Side-chain swaps in a minibinder against a transglutaminase domain-containing protein

The target was a transglutaminase domain-containing protein from Gammaproteobacteria.

Target sequence: MSFIYHTHKFRNALAYLIEFESYKLLDCNGWACLNSFPSGSCGVVSDLLGTYLTEQGFSGVKVIRANTQSEIFPGVNSHAWVEVNRKYVDITGHQFPQISDSRISIQDKHSSGWLYRYAQEAKADFAYDEGEPSIDIYADLYQLVAHRVESI

Starting binder sequence: SLAGMEWEDLVAEVRRMRRNGEIDEDIRKRIIKILKKRIAESIKEEEDVHEKFSKLFDENGGLTDEELAEKNRKLKEILKRIDALDEVLVAVLG

Computed backbone of the complex, before any changes:
């Protein structure tokens, strides 16, 4: 199965837990970020999704973090997303409805898409980071989402 | 039948049935099966679009403005459909 397929499955599992089973999440680290998903959750969600894609066998998965006030995209001050297979994967970008109305966005890493352009702004401001996904403090939360994927 | 409907009509009919309490367990299982099949087919379409335009990008060192616009138009249509189908699937599963 493609990383695109796995992204859709993971996003639906996360949305299901938040909407219908949030009581299971209350004591998990990261819940405070998820209770207004997609808003305020891009970092946690990117770590969770990136870890999930790595467990499905995709190599070189990165979490991208950009922390600059965009001059191009008003209202964007911080964002995080996943890089896999030379593509950007974003399941929280619809928090910025002036830019994206899709719950899942996949863009070529080196295209003129908005994630590439925002990443370039962040690099110019020395406010860009990329690294491996990490769930050390989110392990309980991750296990609930990964388990739910099996029933979606 | 639900399986034969266009996706907009399918989504609208599932929403109506939920609002009216018309979904028993047998109907629920059938709706889930139909929705999962339609979603998987739509994800395959999305994958095919990405594969096509990734090949063009690699062959030509990029996409023309027209090619990028066509890619984005196709993806927007497919993702709108998947978003709607996913929403009702999640709701029926709840």
């Amino acid at each position: 199965m493609s990383f695109i397929y796995h992204t859709h499955k993971f996003r639906n599992a996360l949305a299901y837990l938040i909407e219908f089973e949030s009581y299971k999440l209350l004591d998990c680290n990261g819940w405070a970020c998820l209770n207004s998903f997609p808003s305020g959750s891009c970092g946690v969600v990117s770590d969770l999704l990136g870890t999930y894609l790595t467990e499905q066998g995709f190599s070189g998965v990165k979490v991208i973090r950009a922390n600059t006030q965009s001059e191009i995209f008003p209202g964007v001050n911080s964002h995080a997303w996943v890089e896999v297979n030379r593509k950007y994967v974003d399941i929280t970008g619809h928090q910025f409805p002036q830019i994206s109305d899709s719950r899942i966005s996949i863009q070529d890493k080196h295209s003129s898409g908005w994630l590439y352009r925002y990443a370039q702004e962040a690099k110019a401001d020395f406010a860009y980071d990329e690294g491996e996904p990490s769930i050390d403090i989110y392990a309980d939360l991750y296990q609930l989402v990964a388990h739910r994927v099996e029933s979606i | 039948s639900l399986a034969g409907m266009e996706w907009e009509d399918l989504v609208a009919e599932v929403r109506r049935m939920r609002r009216n309490g018309e979904i028993d367990e047998d109907i629920r299982k059938r709706i889930i099966k139909i929705l999962k099949k339609r979603i998987a087919e739509s994800i395959k379409e999305e994958e095919d679009v990405h594969e096509k335009f990734s090949k063009l990008f690699d062959e030509n060192g990029g996409l023309t403005d027209e090619e990028l616009a066509e890619k984005n138009r196709k993806l927007k249509e497919i993702l709108k459909r998947i978003d709607a189908l996913d929403e009702v699937l999640v709701a029926v599963l709840g």

Every structure and binding outcome here came from computation rather than experiment.

1. Provided L79→Y/D86→T was present, the binder's predicted hold loosened greatly relative to the starting design, which remained the reference. On binder helix 3, D86 had hydrogen-bonded to target N12, whereas T86 only rested against it. Position 79 merely grazed the target with either side chain. The missing bond may have mattered, but binder V90 also lost target N12, and binder L93 lost target I152.

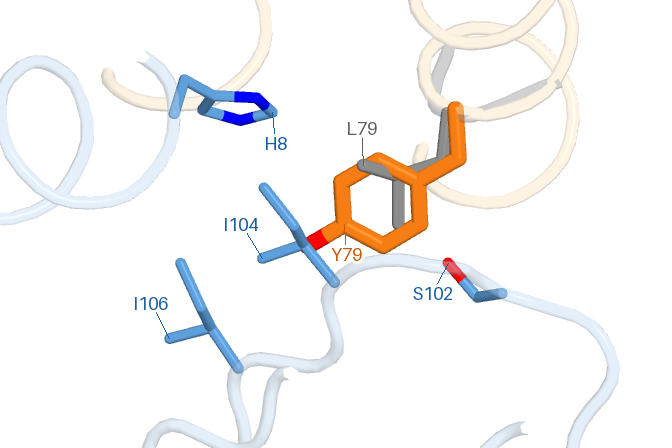
L79→Y near target H8, S102, I104 and I106, with the old side chain gray, the new one orange and target residues blue. In every panel, a dashed line is a polar contact in that particular model; only those that persist from model to model count as bonds in the text.

2. One would have expected the E47→T/L79→V candidate to bind more tightly than the reference. On helix 2, the shorter T47 kept glutamate's hydrogen bond to target S2 but gave up its contact with target I4, which binder I43 picked up. V79, like leucine, only brushed target S102 and I104. An isoleucine may suit the nonpolar I4 better than a glutamate does, though neither swap was tested alone. Both were carried into the new reference.

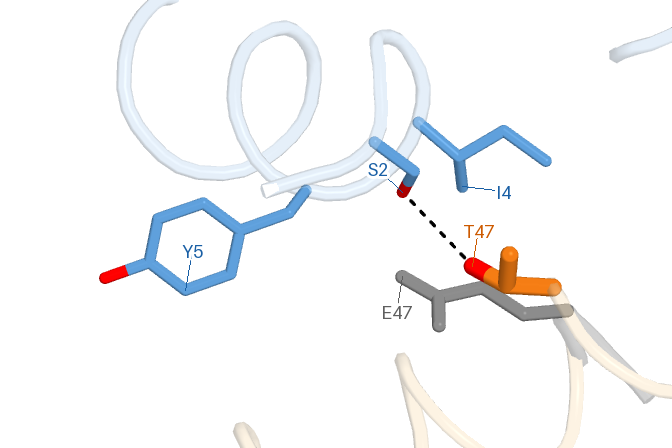
E47→T near target S2, I4 and Y5.

3. The mutant V90→I/L93→M was classified as affinity-enhancing in the prediction. Near the end of helix 3, I90 kept valine's contacts with target N12 and Y16 and also reached F20. M93 lay against target Y16 as leucine had, adding a hydrogen bond from its own backbone to Y16 and a contact with target I152. The starting design had made these added contacts too, so the new side chains perhaps held this largely nonpolar patch more steadily. This candidate became the reference.

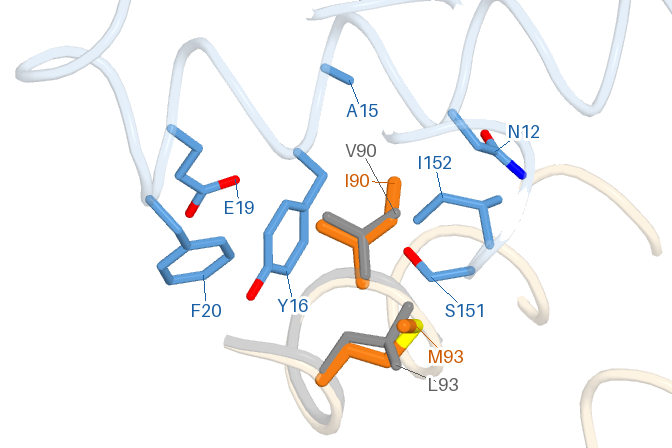
V90→I/L93→M near target N12, A15, Y16, E19, F20, S151 and I152.

4. With I43→R/D86→Q in place, predicted binding fell steeply, and the reference stood. I43, on helix 2, had nestled against target I4, Y5 and H8, while D86 had bonded to target N12. The candidate could not be placed reliably, so its contacts were unknown. A long, charged arginine plausibly fitted poorly where a compact hydrocarbon had sat, although glutamine may have shared the blame.

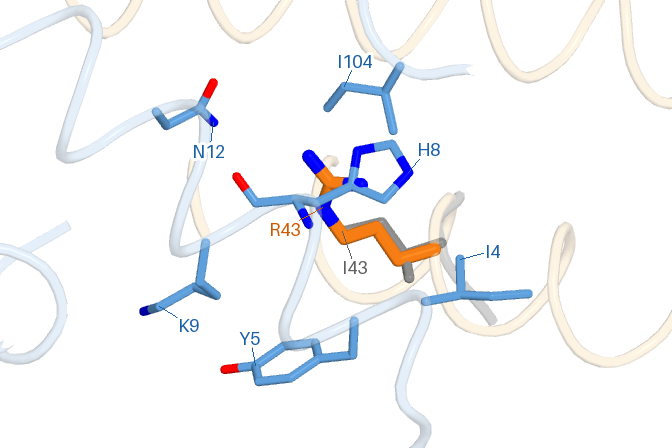
I43→R, laid onto the reference pose, near target I4, Y5, H8, K9, N12 and I104.

5. The binder carrying K36→E/D58→E fell far short of the reference in modelled binding and was dropped. On helix 2, K36 had hydrogen-bonded to the backbone of target S151 and leaned on I152, and D58 had formed a salt bridge with target R86. No dependable pose emerged. Glutamate cannot replace lysine as a hydrogen-bond donor, which offered one possible explanation; the swap at 58 kept the charge but lengthened its reach.

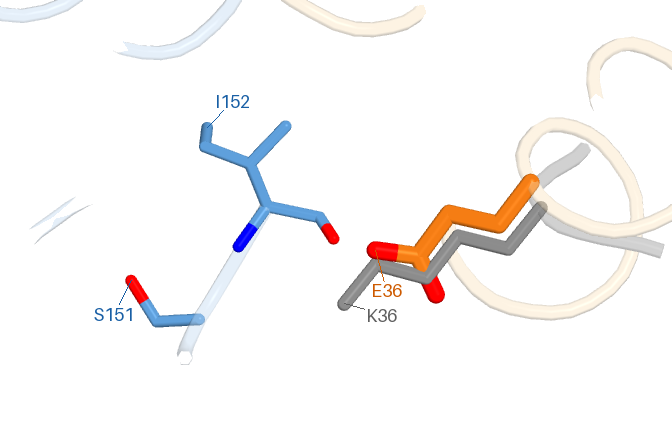
K36→E, laid onto the reference pose, near target S151 and I152.

6. K36→H/V79→A yielded a binder predicted to grip less firmly than the reference, which was retained. H36 still touched target I152 but lacked lysine's bond to the S151 backbone, perhaps because histidine is shorter. A79 skimmed only target S102, where valine had also skimmed I104. Binder M93 lost its backbone bond to target Y16 as well.

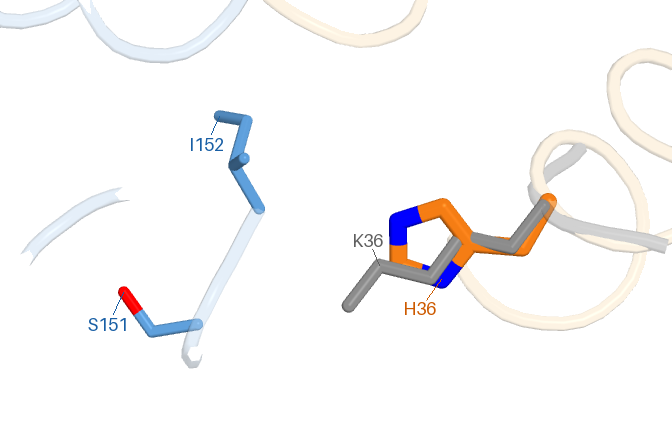
K36→H near target S151 and I152.

7. Provided I90→V/A91→L was present, the computed hold slackened sharply, leaving the reference unchanged. V90 kept target Y16 and F20 but lost isoleucine's contact with N12. L91, despite its bulk, grazed target F20 just as alanine had. The result was consistent with a preference for isoleucine at 90, but one lost contact hardly explained so large a drop.

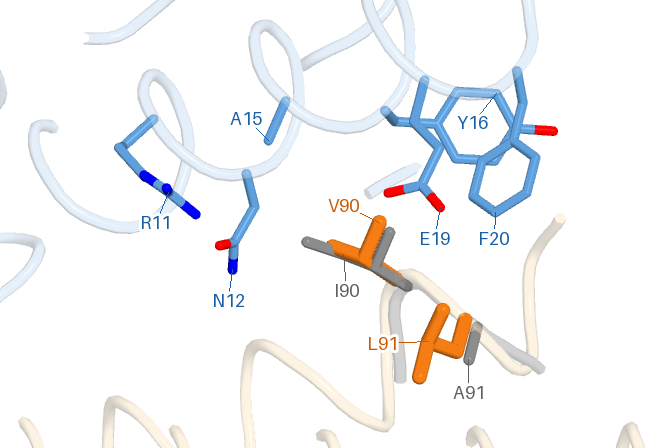
I90→V/A91→L near target R11, N12, A15, Y16, E19 and F20.

8. One would have expected the E87→Y/I90→H candidate to bind far more weakly than the reference, and it was set aside. On helix 3, Y87 settled against target F20, whereas glutamate had brushed target R103. H90 left F20, kept N12 and Y16, and reached target A13, I152 and R148, hydrogen-bonding to the last. Binder K76 gained a salt bridge with target D101, but binder K36 lost target S151 and I152, and binder T47 lost target S2. The new contacts apparently came from a shifted pose that sacrificed better ones.

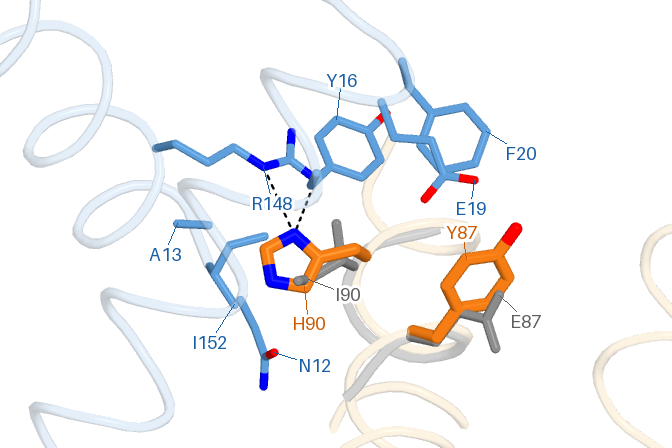
E87→Y/I90→H, with the old binder laid onto the new pose, near target N12, A13, Y16, E19, F20, R148 and I152.

9. The mutant K36→H/I43→Y was predicted to be strongly affinity-reducing and was not kept. It replaced both the lysine bonded to target S151 and the isoleucine seated against target I4, Y5 and H8, and it gave no trustworthy pose. H36 had accompanied a milder loss in candidate 6, suggesting that tyrosine was too bulky at 43, though the comparison did not isolate it.

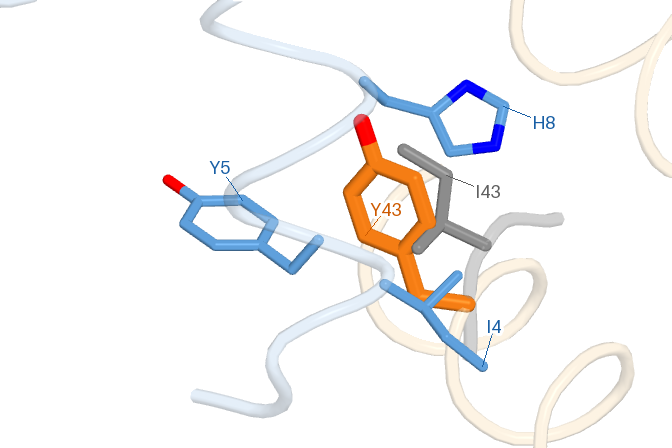
I43→Y near target I4, Y5 and H8.

10. With K36→G/S54→R in place, computed binding dropped far below that of the reference, which stayed. Glycine had no side chain to replace lysine's contacts with target S151 and I152. On helix 2, S54 had hydrogen-bonded to target K87, so arginine there may have been repelled by K87 and its neighbour R86. The pose was too uncertain to check either idea.

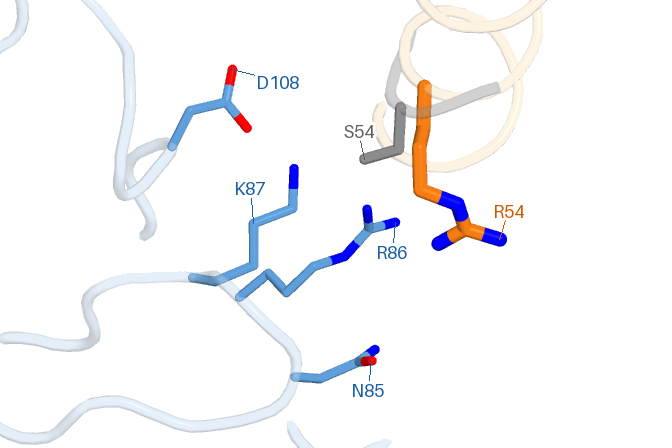
S54→R, laid onto the reference pose, near target N85, R86, K87 and D108.

11. The binder carrying D83→S/A91→R underperformed the reference in predicted binding and was discarded. On helix 3, D83 had lain against target R103 and bonded to it through the binder backbone. S83 made a hydrogen bond to R103 but lost the packing. R91 formed a salt bridge with target E19, where alanine had only skimmed target F20. That bridge may not have repaid the removal of a negative charge beside R103.

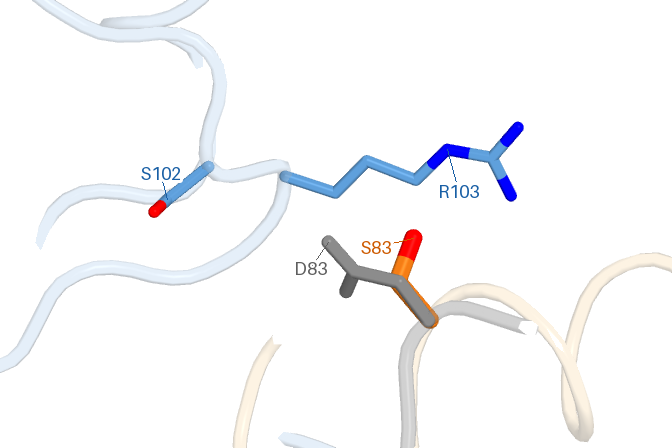
D83→S near target S102 and R103.

12. H50→L/D83→E yielded a binder expected to grip less firmly, so the reference was kept. On helix 2, L50 retained histidine's contact with target I106 but lost I4. E83 still lay against target R103, but the hydrogen bond now involved the target's backbone instead of the binder's. Binder E46 also lost I4, while binder T47 traded its bond to target S2 for contact with I4. These rearrangements seemingly outweighed a new bond from binder S54 to target D108 and the separation of binder K71 from the like-charged target K87.

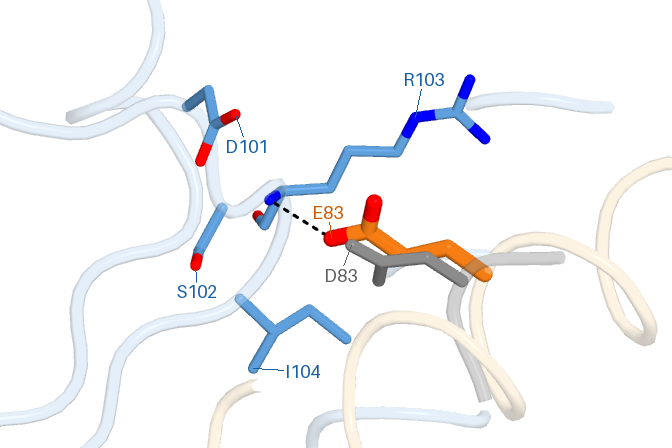
D83→E near target D101, S102, R103 and I104.

13. Provided E87→K/M93→S was present, the modelled hold weakened greatly, and neither swap was adopted. S93 kept methionine's interactions with target Y16 but no longer reached I152, and binder K36 lost its bond to target S151. K87 pressed against target R103, which glutamate had only grazed. Both the lost nonpolar contact and the meeting of positive charges could have contributed.

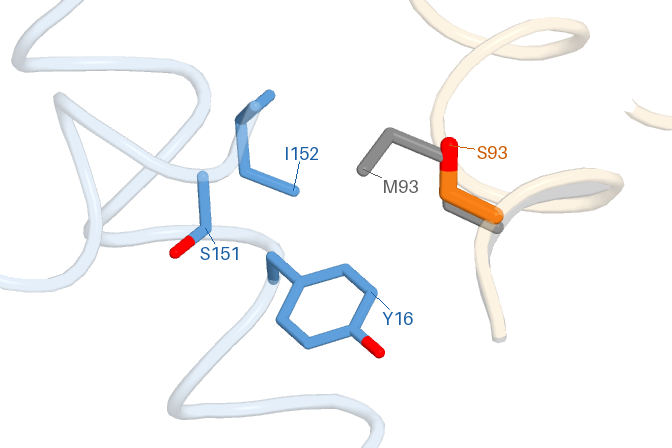
M93→S near target Y16, S151 and I152.

14. One would have expected the E87→L/I90→S candidate to bind much more weakly than the reference, which remained in place. L87 made no lasting target contact, and S90 kept only Y16 of isoleucine's target partners, losing N12 and F20. Binder K36 lost target S151 and I152, and binder M93 lost its backbone bond to Y16. A small polar residue at 90 probably left the patch underfilled and loosened nearby contacts.

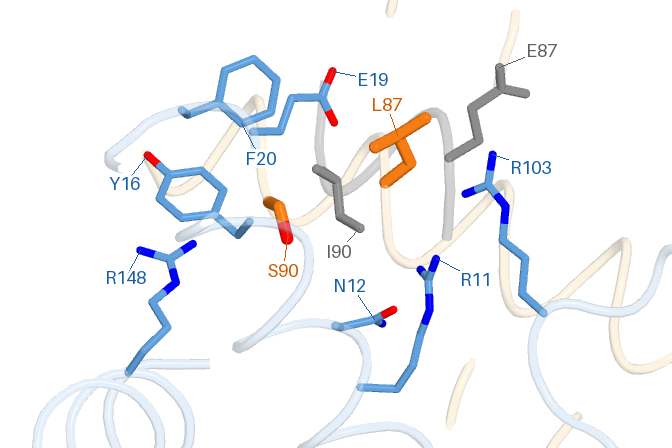
E87→L/I90→S near target R11, N12, Y16, E19, F20, R103 and R148.

15. The mutant K36→E/D86→N was computed to be affinity-reducing and was not carried forward. N86 preserved aspartate's bond and packing with target N12, and binder D83 gained a bond to the backbone of target R103. However, E36 lost lysine's bond to target S151 and scarcely met I152, while binder M93 lost its backbone bond to target Y16. The contacts pointed toward position 36, without excluding a cost from neutralizing 86.

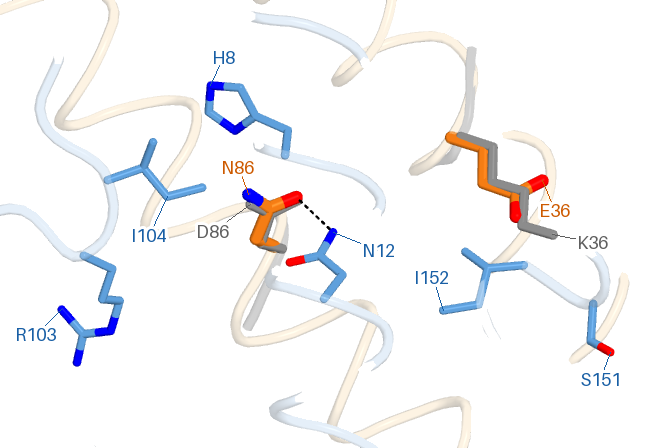
K36→E/D86→N near target H8, N12, R103, I104, S151 and I152.

The best design was candidate 3, carrying E47→T/L79→V/V90→I/L93→M. It was predicted to bind far better than the start, with a confidently modelled interface.

Final binder sequence: SLAGMEWEDLVAEVRRMRRNGEIDEDIRKRIIKILKKRIAESIKEETDVHEKFSKLFDENGGLTDEELAEKNRKLKEIVKRIDALDEVLIAVMG

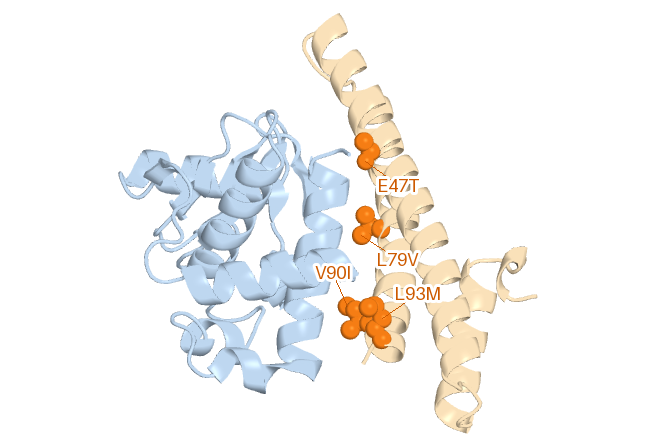
The whole final complex, with the target pale blue, the binder pale orange and the side chains that differ from the start as orange spheres.

The predictions favored nonpolar anchors on two binder helices: I43 against target I4, Y5 and H8, I90 against target N12, Y16 and F20, and M93 against target Y16 and I152. Binder H50 added packing against target I4 and I106, and binder I82 against target H8, while valine sufficed at the peripheral position 79.

Around these, they favored matched polar partners: a long donor, K36, for the backbone of target S151, a small hydroxyl, T47, for target S2, and aspartates at 83 and 86 for target R103 and N12. Binder E46, S54, D58 and K71 paired with target H8, K87, R86 and D108, respectively.

Because swaps always came in pairs, each single-position preference remained an inference. With that caution, the predictions argued against bulky or charged residues at 43, smaller or polar ones at 90 and 93, replacing lysine at 36, and positive charge at 54 or 87 beside the target's basic residues.